Designing a nanobody against Immunity protein 10

The target is Immunity protein 10 from Flavobacteriales: MDFIAKEISISDEGFGITISICQKEDKYNPNIDLSFEEIVNSMGKYILLQKTYAEDEFETDYYYFESHDKDNCGELDDYEIVLSHSEFIIKAPNFKYKIGIDSDSILFDELKQALQYFTKDKGKLIVL

The starting nanobody, numbered sequentially rather than by an antibody scheme, is: EVQLVESGGGLVQAGGSLRLSCVASGITSPSLHLAWYRQPPGNERDWVATIGALAITYADSVKGRFTVSRDNAKNTLYLQMNSLEPEDTATYYCWDGDYKIWGQGTLVTVSS

Co-folded model of the target and the binder:
């Protein structure tokens, strides 16, 4: 188990879909004078997945991965995601993350739908 | 040389919307930790929002009105500003925490 997620967010900003899974849920309070580095260090472990939509027929969608381990960021090509109500697992040739999640039915369905969309044309999703 | 260039600022009436962009160039790896700051006339630079470390976090004064996003395919950070108020008048800067550089800023003026 790499970490236990306290916050999961899913957003669609028109150019693409972003899924983030974060260890900490404490938000930065602007009334506390923290430096940027202090904000970053207080966040803990995370992963982020992004699918950016192709703008025309001559492009393909771009699949992006990022984590607190900066060596494990960049374009995704070959990956598998395993999802259950209690765990999120992503495997790629150079890395693997096993993340504990505590999802209710509503959050689980939203995450499942987003991951189905993320893996529709690339990668693989296994739902347990 | 790494550079950040903000755009999209301008004059807008209260209640209006603007979308700012910050494009990174000259980078060799994706920037992981980006933020928006703003400097009201005659005041210090204030934090607005961060993307990367908590995925997205916002200052209380903009929460619910501003949305940060990042297009990692284009190395572009966005700030969507809705329901603008005269107090949002400022020069807006993007900050790259990995390269520790600022953009040149883009002026937003909100008239009442």
């Amino acid at each position: 188990m790499d970490f236990i997620a306290k916050e999961i967010s899913i957003s669609d900003e028109g150019f693409g879909i972003t899924i983030s899974i974060c260890q900490k849920e404490d938000k930065y309070n602007p009334n506390i004078d923290l430096s940027f580095e202090e904000i970053v260090n207080s966040m803990g472990k995370y992963i982020l997945l992004q699918k950016t939509y192709a703008e025309d027929e001559f492009e393909t969608d771009y699949y992006y991965f990022e984590s607190h381990d900066k060596d494990n960021c960049g374009e995704l090509d070959d990956y598998e995601i395993v999802l259950s109500h209690s765990e999120f697992i992503i495997k790629a040739p150079n890395f693997k993350y096993k993340i504990g999640i505590d999802s209710d039915s509503i959050l689980f369905d939203e995450l499942k739908q987003a991951l189905q969309y993320f893996t529709k044309d690339k990668g693989k999703l296994i739902v347990l | 040389e790494v550079q950040l260039v903000e755009s999209g600022g301008g004059l807008v009436q209260a209640g209006g919307s603007l979308r700012l962009s910050c494009v990174a160039s000259g980078i060799t790896s994706p920037s992981l930790h980006l933020a928006w700051y703003r400097q009201p006339p005659g005041n210090e630079r204030d934090w607005v929002a961060t993307i990367g470390a908590l995925a997205i976090t916002y200052a209380d004064s903009v929460k619910g009105r501003f949305t940060v996003s990042r297009d990692n395919a284009k190395n572009t950070l966005y700030l969507q500003m809705n329901s603008l108020e005269p107090e949002d008048t400022a020069t807006y800067y993007c900050w790259d925490g990995d390269y520790k550089i600022w953009g040149q800023g883009t002026l937003v003026t909100v008239s009442s």

All structures and outcomes here come from computation, and none has been measured in the laboratory.

What does the swap G97N do in the binder's CDR3? Predicted affinity is about the same. Glycine and asparagine both only graze the target's F36, so the added amide finds no evident partner. The starting design remains the running best.

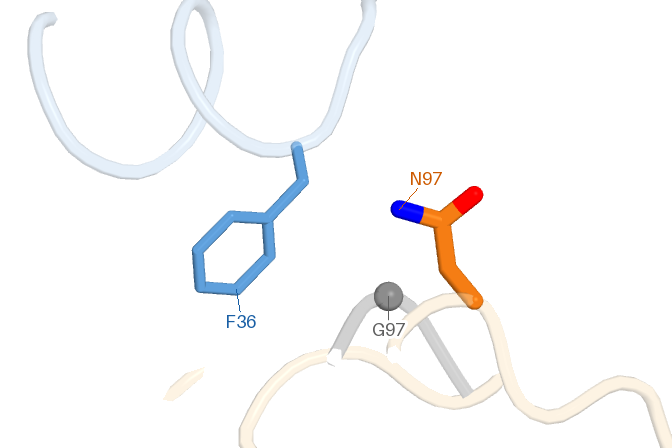
G97N beside the target's F36, with the old side chain gray, the new one orange and target residues blue. These views use one predicted model apiece and draw its polar contacts as dashes; the discussion ignores those that don't recur across predictions.

How does L54F in CDR2 fare? It scores level with the running best. Leucine rests against the target's M43, whereas phenylalanine meets its E7, C22, E25 and D26. One set of contacts replaces another without net gain, and leucine stays.

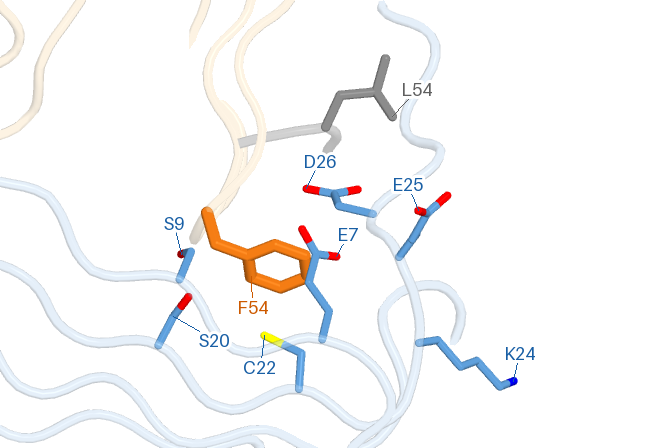
L54F near the target's E7, C22, E25 and D26, with the old binder laid onto the new pose.

What happens with L32I in CDR1? The modelled interaction is essentially unchanged, and the swap is dropped. The two side chains are equal in size, and both lie against the target's E66 and K70.

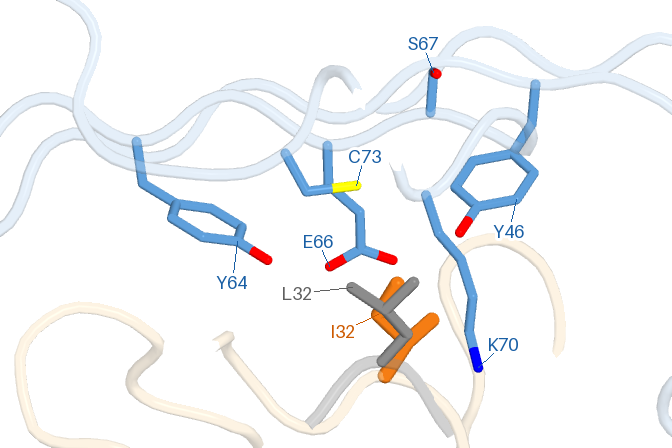
L32I with the target's E66 and K70.

What about L54P? This swap is predicted to stabilize the complex, and the design becomes the running best. The pose shifts, taking position 54 from the target's M43 to its C22 and Y46. The binder's A53 gains a backbone hydrogen bond to Y46, while its W47 leaves the target's P30 and joins binder T50 against target I39. Proline restricts the backbone, which may hold CDR2 in a shape that suits this surface.

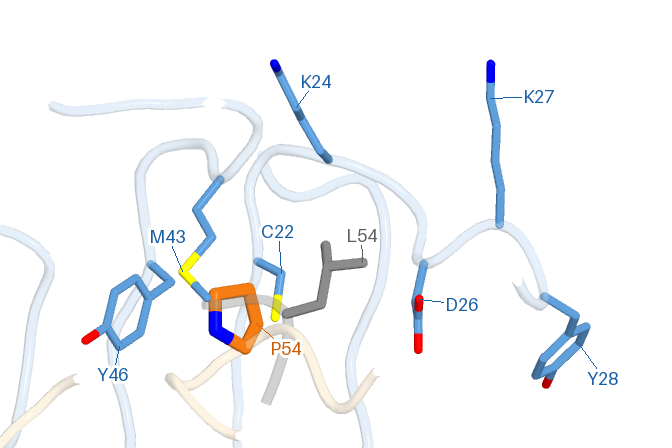
L54P among the target's C22, M43 and Y46.

How does H33Y in CDR1 compare? Predicted affinity hardly moves, so histidine stays. Tyrosine keeps histidine's contacts with the target's F36 and V40 and also reaches M43. Losses elsewhere may offset this, including the contacts of binder W47 and T50 with target I39.

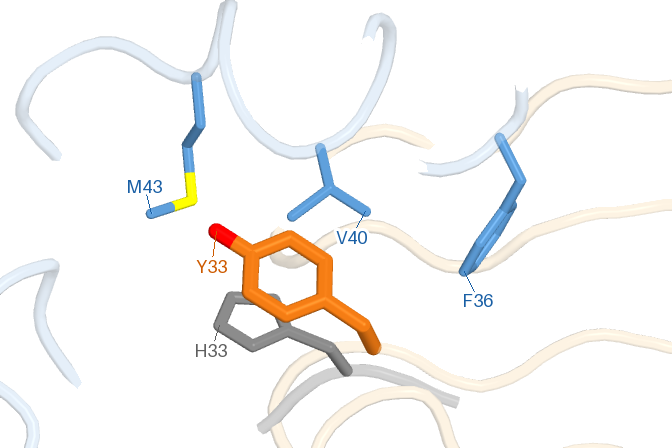
H33Y against the target's F36, V40 and M43.

What does A53G do in CDR2? The modelled interaction gets much stronger, making this the running best. Alanine touches the target's Y46 and hydrogen-bonds to it through the backbone, while glycine only brushes the target's M43, Y46, L48 and E66. These contacts do not explain the gain. Removing the methyl group may relieve crowding, or allow a backbone shape that is easier for glycine.

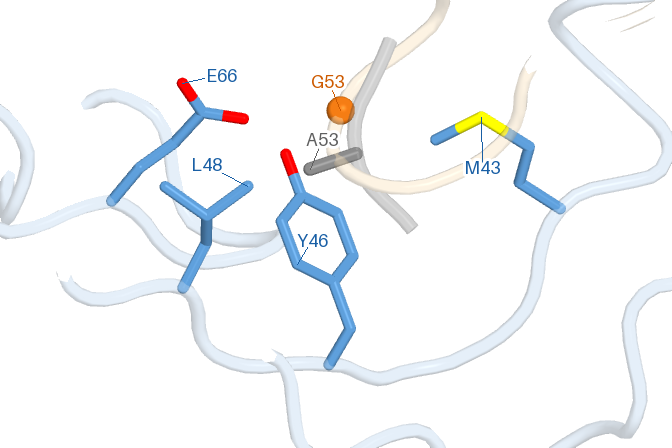
A53G near the target's M43, Y46, L48 and E66.

What follows when P30R and H33Y in CDR1 are combined with G52V in CDR2? The design scores above the running best and replaces it, with a shifted pose. At binder position 30, proline touches the target's Y64 and C73. Arginine keeps C73, forms a salt bridge with E66, and hydrogen-bonds to Y46 and the backbone of S67 and D69. The binder's R70 loses its own bridge to E66.

Binder position 33 moves from the target's F36 and V40 to I39. At position 52, valine nestles against the target's I39 and M43, where glycine only skims M43, and binder A55 now reaches target K27. Arginine suits this acidic, polar patch and valine the hydrophobic helix, but no single swap can take the credit.

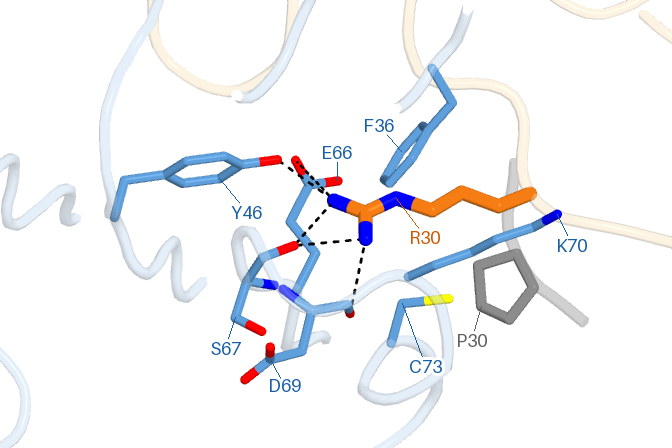
P30R with the target's Y46, E66, S67, D69 and C73.

What is the effect of P54I? Predicted affinity is far lower, so proline is kept. Isoleucine retains the target's C22 and Y46 and adds L48, but binder R30 loses its hydrogen bond to Y46 and binder A55 leaves target K27. The loop's shape probably matters more than extra hydrophobic contact.

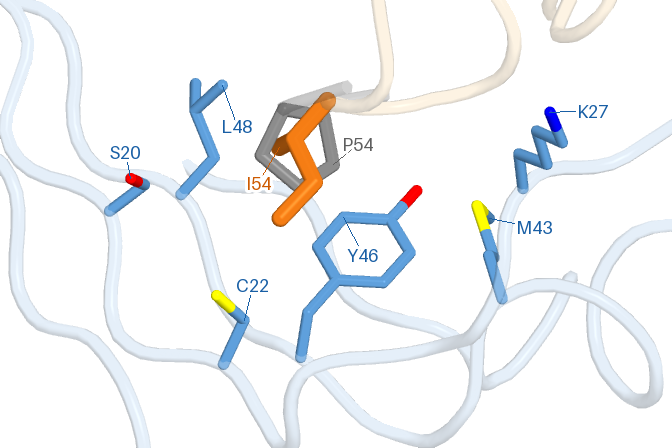
P54I beside the target's C22, Y46 and L48.

How does D98W in CDR3 fare? It is predicted to destabilize the complex and is set aside. Tryptophan presses against the target's F36, which aspartate scarcely reaches. However, binder R30 loses its salt bridge to target E66 and its hydrogen bond to the D69 backbone. Binder R70 regains E66, but this apparently does not compensate.

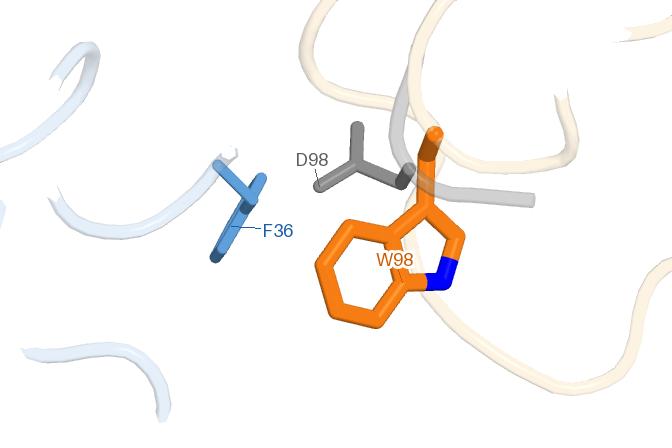
D98W next to the target's F36.

What do S29L, R30P and P54A do together? The modelled interaction gets weaker, and none is kept. Neither serine nor leucine at binder position 29 holds a lasting contact. Proline at 30 trades arginine's polar network for contact with the target's Y64, and alanine at 54 keeps target Y46 but loses C22. Either loss could contribute to the decline.

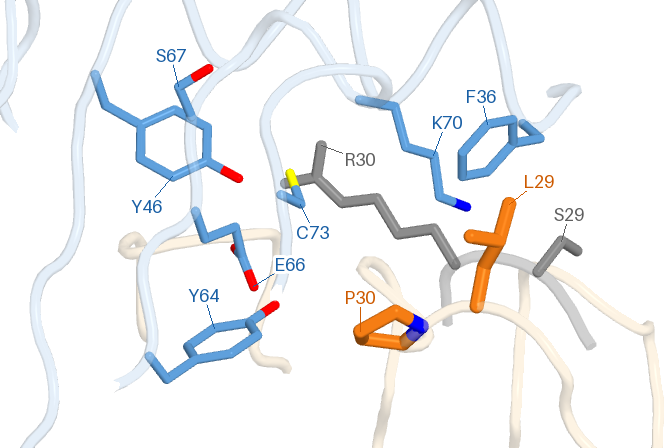
R30P and S29L near the target's Y46, Y64, E66 and C73.

What about W95I at the base of CDR3? The design scores about the same as the running best, which stands. Tryptophan makes no consistent target contact, and isoleucine only grazes the target's I32. Binder Y33 gains a hydrogen bond to the backbone of target P30, while binder V52 and A55 each lose a contact.

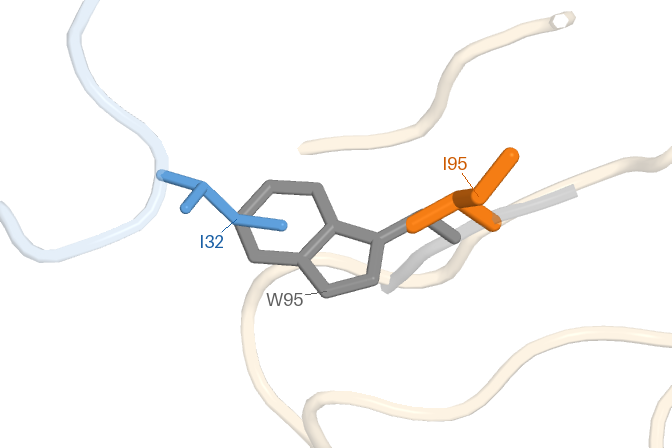
W95I near the target's I32.

How does G53L compare? It scores far below the running best, so glycine stays. Leucine pushes against the target's Y46 and E66, which glycine only brushes, and binder R30 loses its hydrogen bond to Y46. Together with the gain from A53G, this suggests that the spot has little room for a side chain.

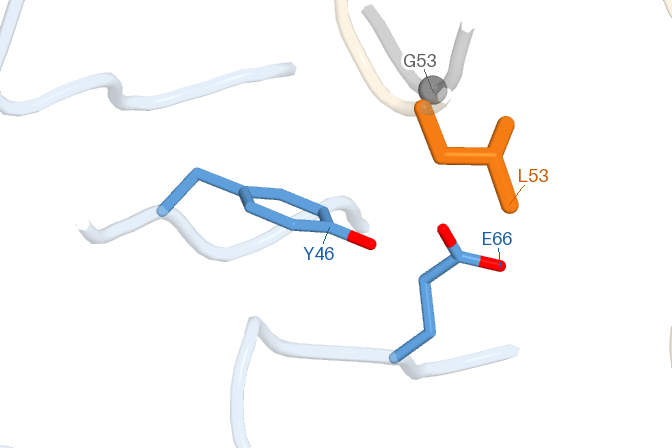
G53L against the target's Y46 and E66.

What does T50M do in CDR2? Predicted affinity stays about level, and threonine is retained. The longer methionine rests on the target's P30, which threonine hardly reaches, while binder A55 loses contact with target K27.

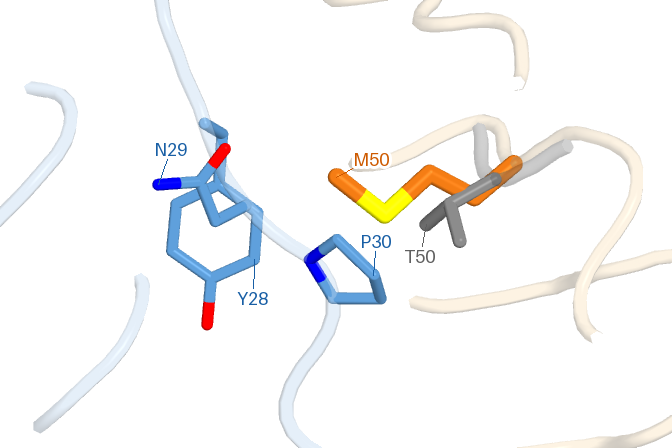
T50M beside the target's Y28, N29 and P30.

And T50Q at the same position? The modelled interaction is again little changed, and the running best holds. Glutamine also reaches the target's P30, while binder V52 loses target I39. Neither a polar nor a nonpolar extension seems to bring a net benefit here.

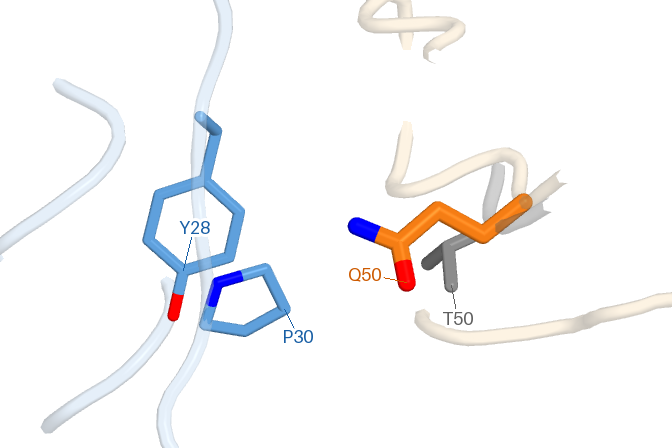
T50Q beside the target's Y28 and P30.

What happens with L32F and Y33H in CDR1 plus T57Y in CDR2? The design scores on a par with the running best and is not adopted. Phenylalanine adds the target's I39 to leucine's contact with F36, and histidine touches I39 just as tyrosine does. At binder position 57, tyrosine adds target P30 to threonine's contact with Y28. The broader contact yields no overall gain.

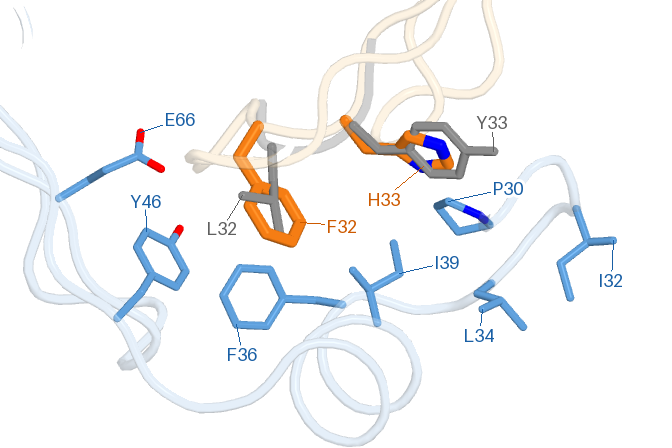
L32F and Y33H near the target's F36 and I39.

How does W95T fare? Its predicted effect on the complex is negligible, and tryptophan stays. Neither residue stays in contact with the target, which fits the similar indifference to isoleucine here.

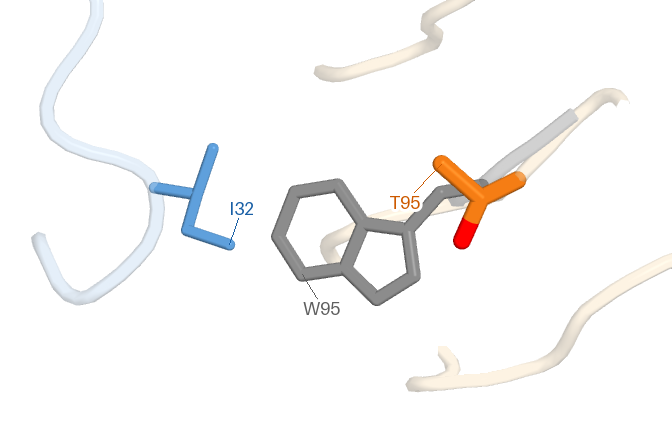
W95T near the target's I32.

What is the effect of V52L? Predicted affinity is lower, so valine remains. Leucine keeps the target's I39 and M43 and adds Y28, and binder K100 gains a hydrogen bond to the backbone of target L34. Yet binder R30 sits less snugly against target E66, and binder A55 leaves target K27. The larger side chain may nudge its neighbors out of place.

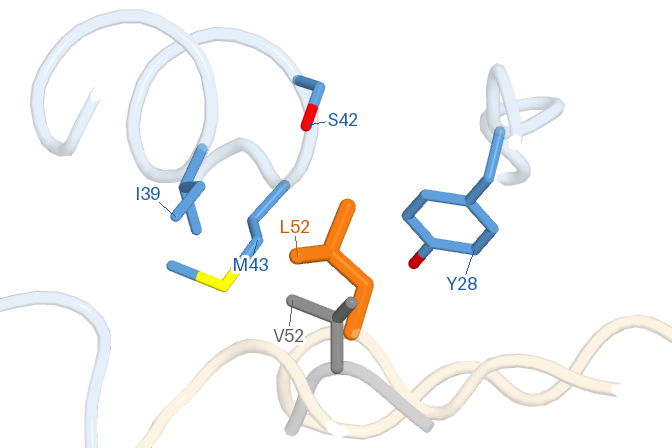
V52L among the target's Y28, I39 and M43.

What do L32G, G53A and P54D do together? They are predicted to destabilize the complex greatly and are discarded. Glycine at 32 gives up most of leucine's contact with the target's F36, alanine at 53 leans on target Y46, and aspartate at 54 exchanges target C22 and Y46 for S20. Binder R30 also loses its hydrogen bond to the target's D69 backbone. The blame cannot be divided, though the result agrees with the earlier preference for glycine at 53 and proline at 54.

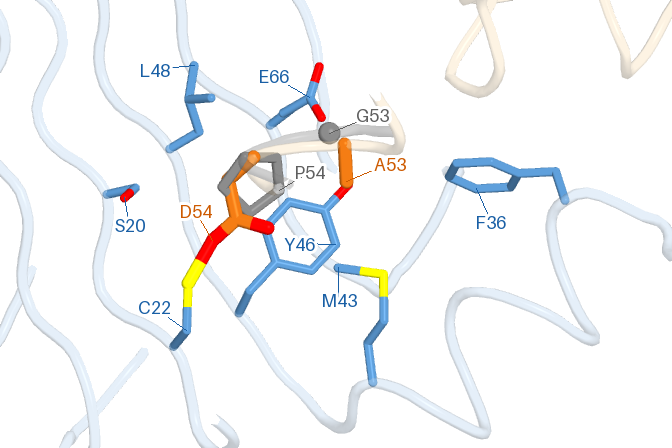
P54D and G53A near the target's S20, C22 and Y46.

The best design overall carries P30R, H33Y, G52V, A53G and L54P. Its predicted affinity is far higher than that of the starting nanobody, and its interface is modelled with confidence: EVQLVESGGGLVQAGGSLRLSCVASGITSRSLYLAWYRQPPGNERDWVATIVGPAITYADSVKGRFTVSRDNAKNTLYLQMNSLEPEDTATYYCWDGDYKIWGQGTLVTVSS

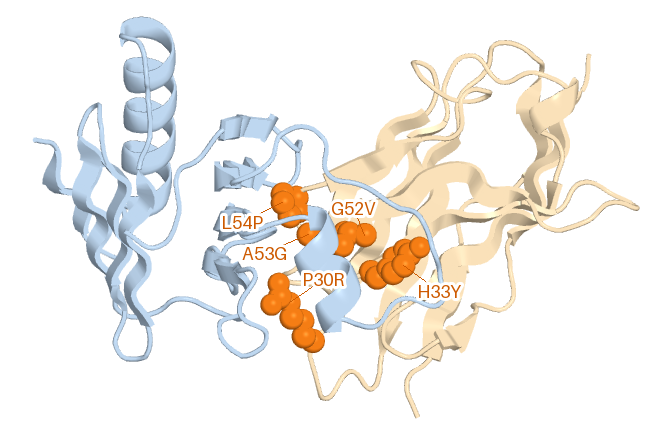
The whole final complex, with the target pale blue, the binder pale orange and the side chains that differ from the start as orange spheres.

What does this target want from a binder? The predictions most clearly favor a compact CDR2, with glycine at 53 beside the target's Y46 and proline at 54 against its C22 and Y46. They also favor valine over leucine at 52, against the target's I39 and M43. Arginine at binder position 30 suits the polar patch of target Y46, E66, S67 and D69, although its contribution is never isolated.

The binder's framework supplies contacts that persist from the starting design to the best, though no swap tests them. Its R70 and N72 hydrogen-bond to target Q50, and its D71 to target T52. Binder K74 pairs with target E55, binder A73 meets target T52 and Y62, and binder D71 and Y78 rest against target F15.

Binder positions 32, 33, 50, 57, 95 and 97 appear more tolerant, with several substitutions making little difference. The predictions argue against a side chain at 53, replacing proline at 54, or adding bulk at 52 or 98. On this surface, extra contact tends to score poorly when it disturbs the fit of CDR2 or the polar network of binder R30.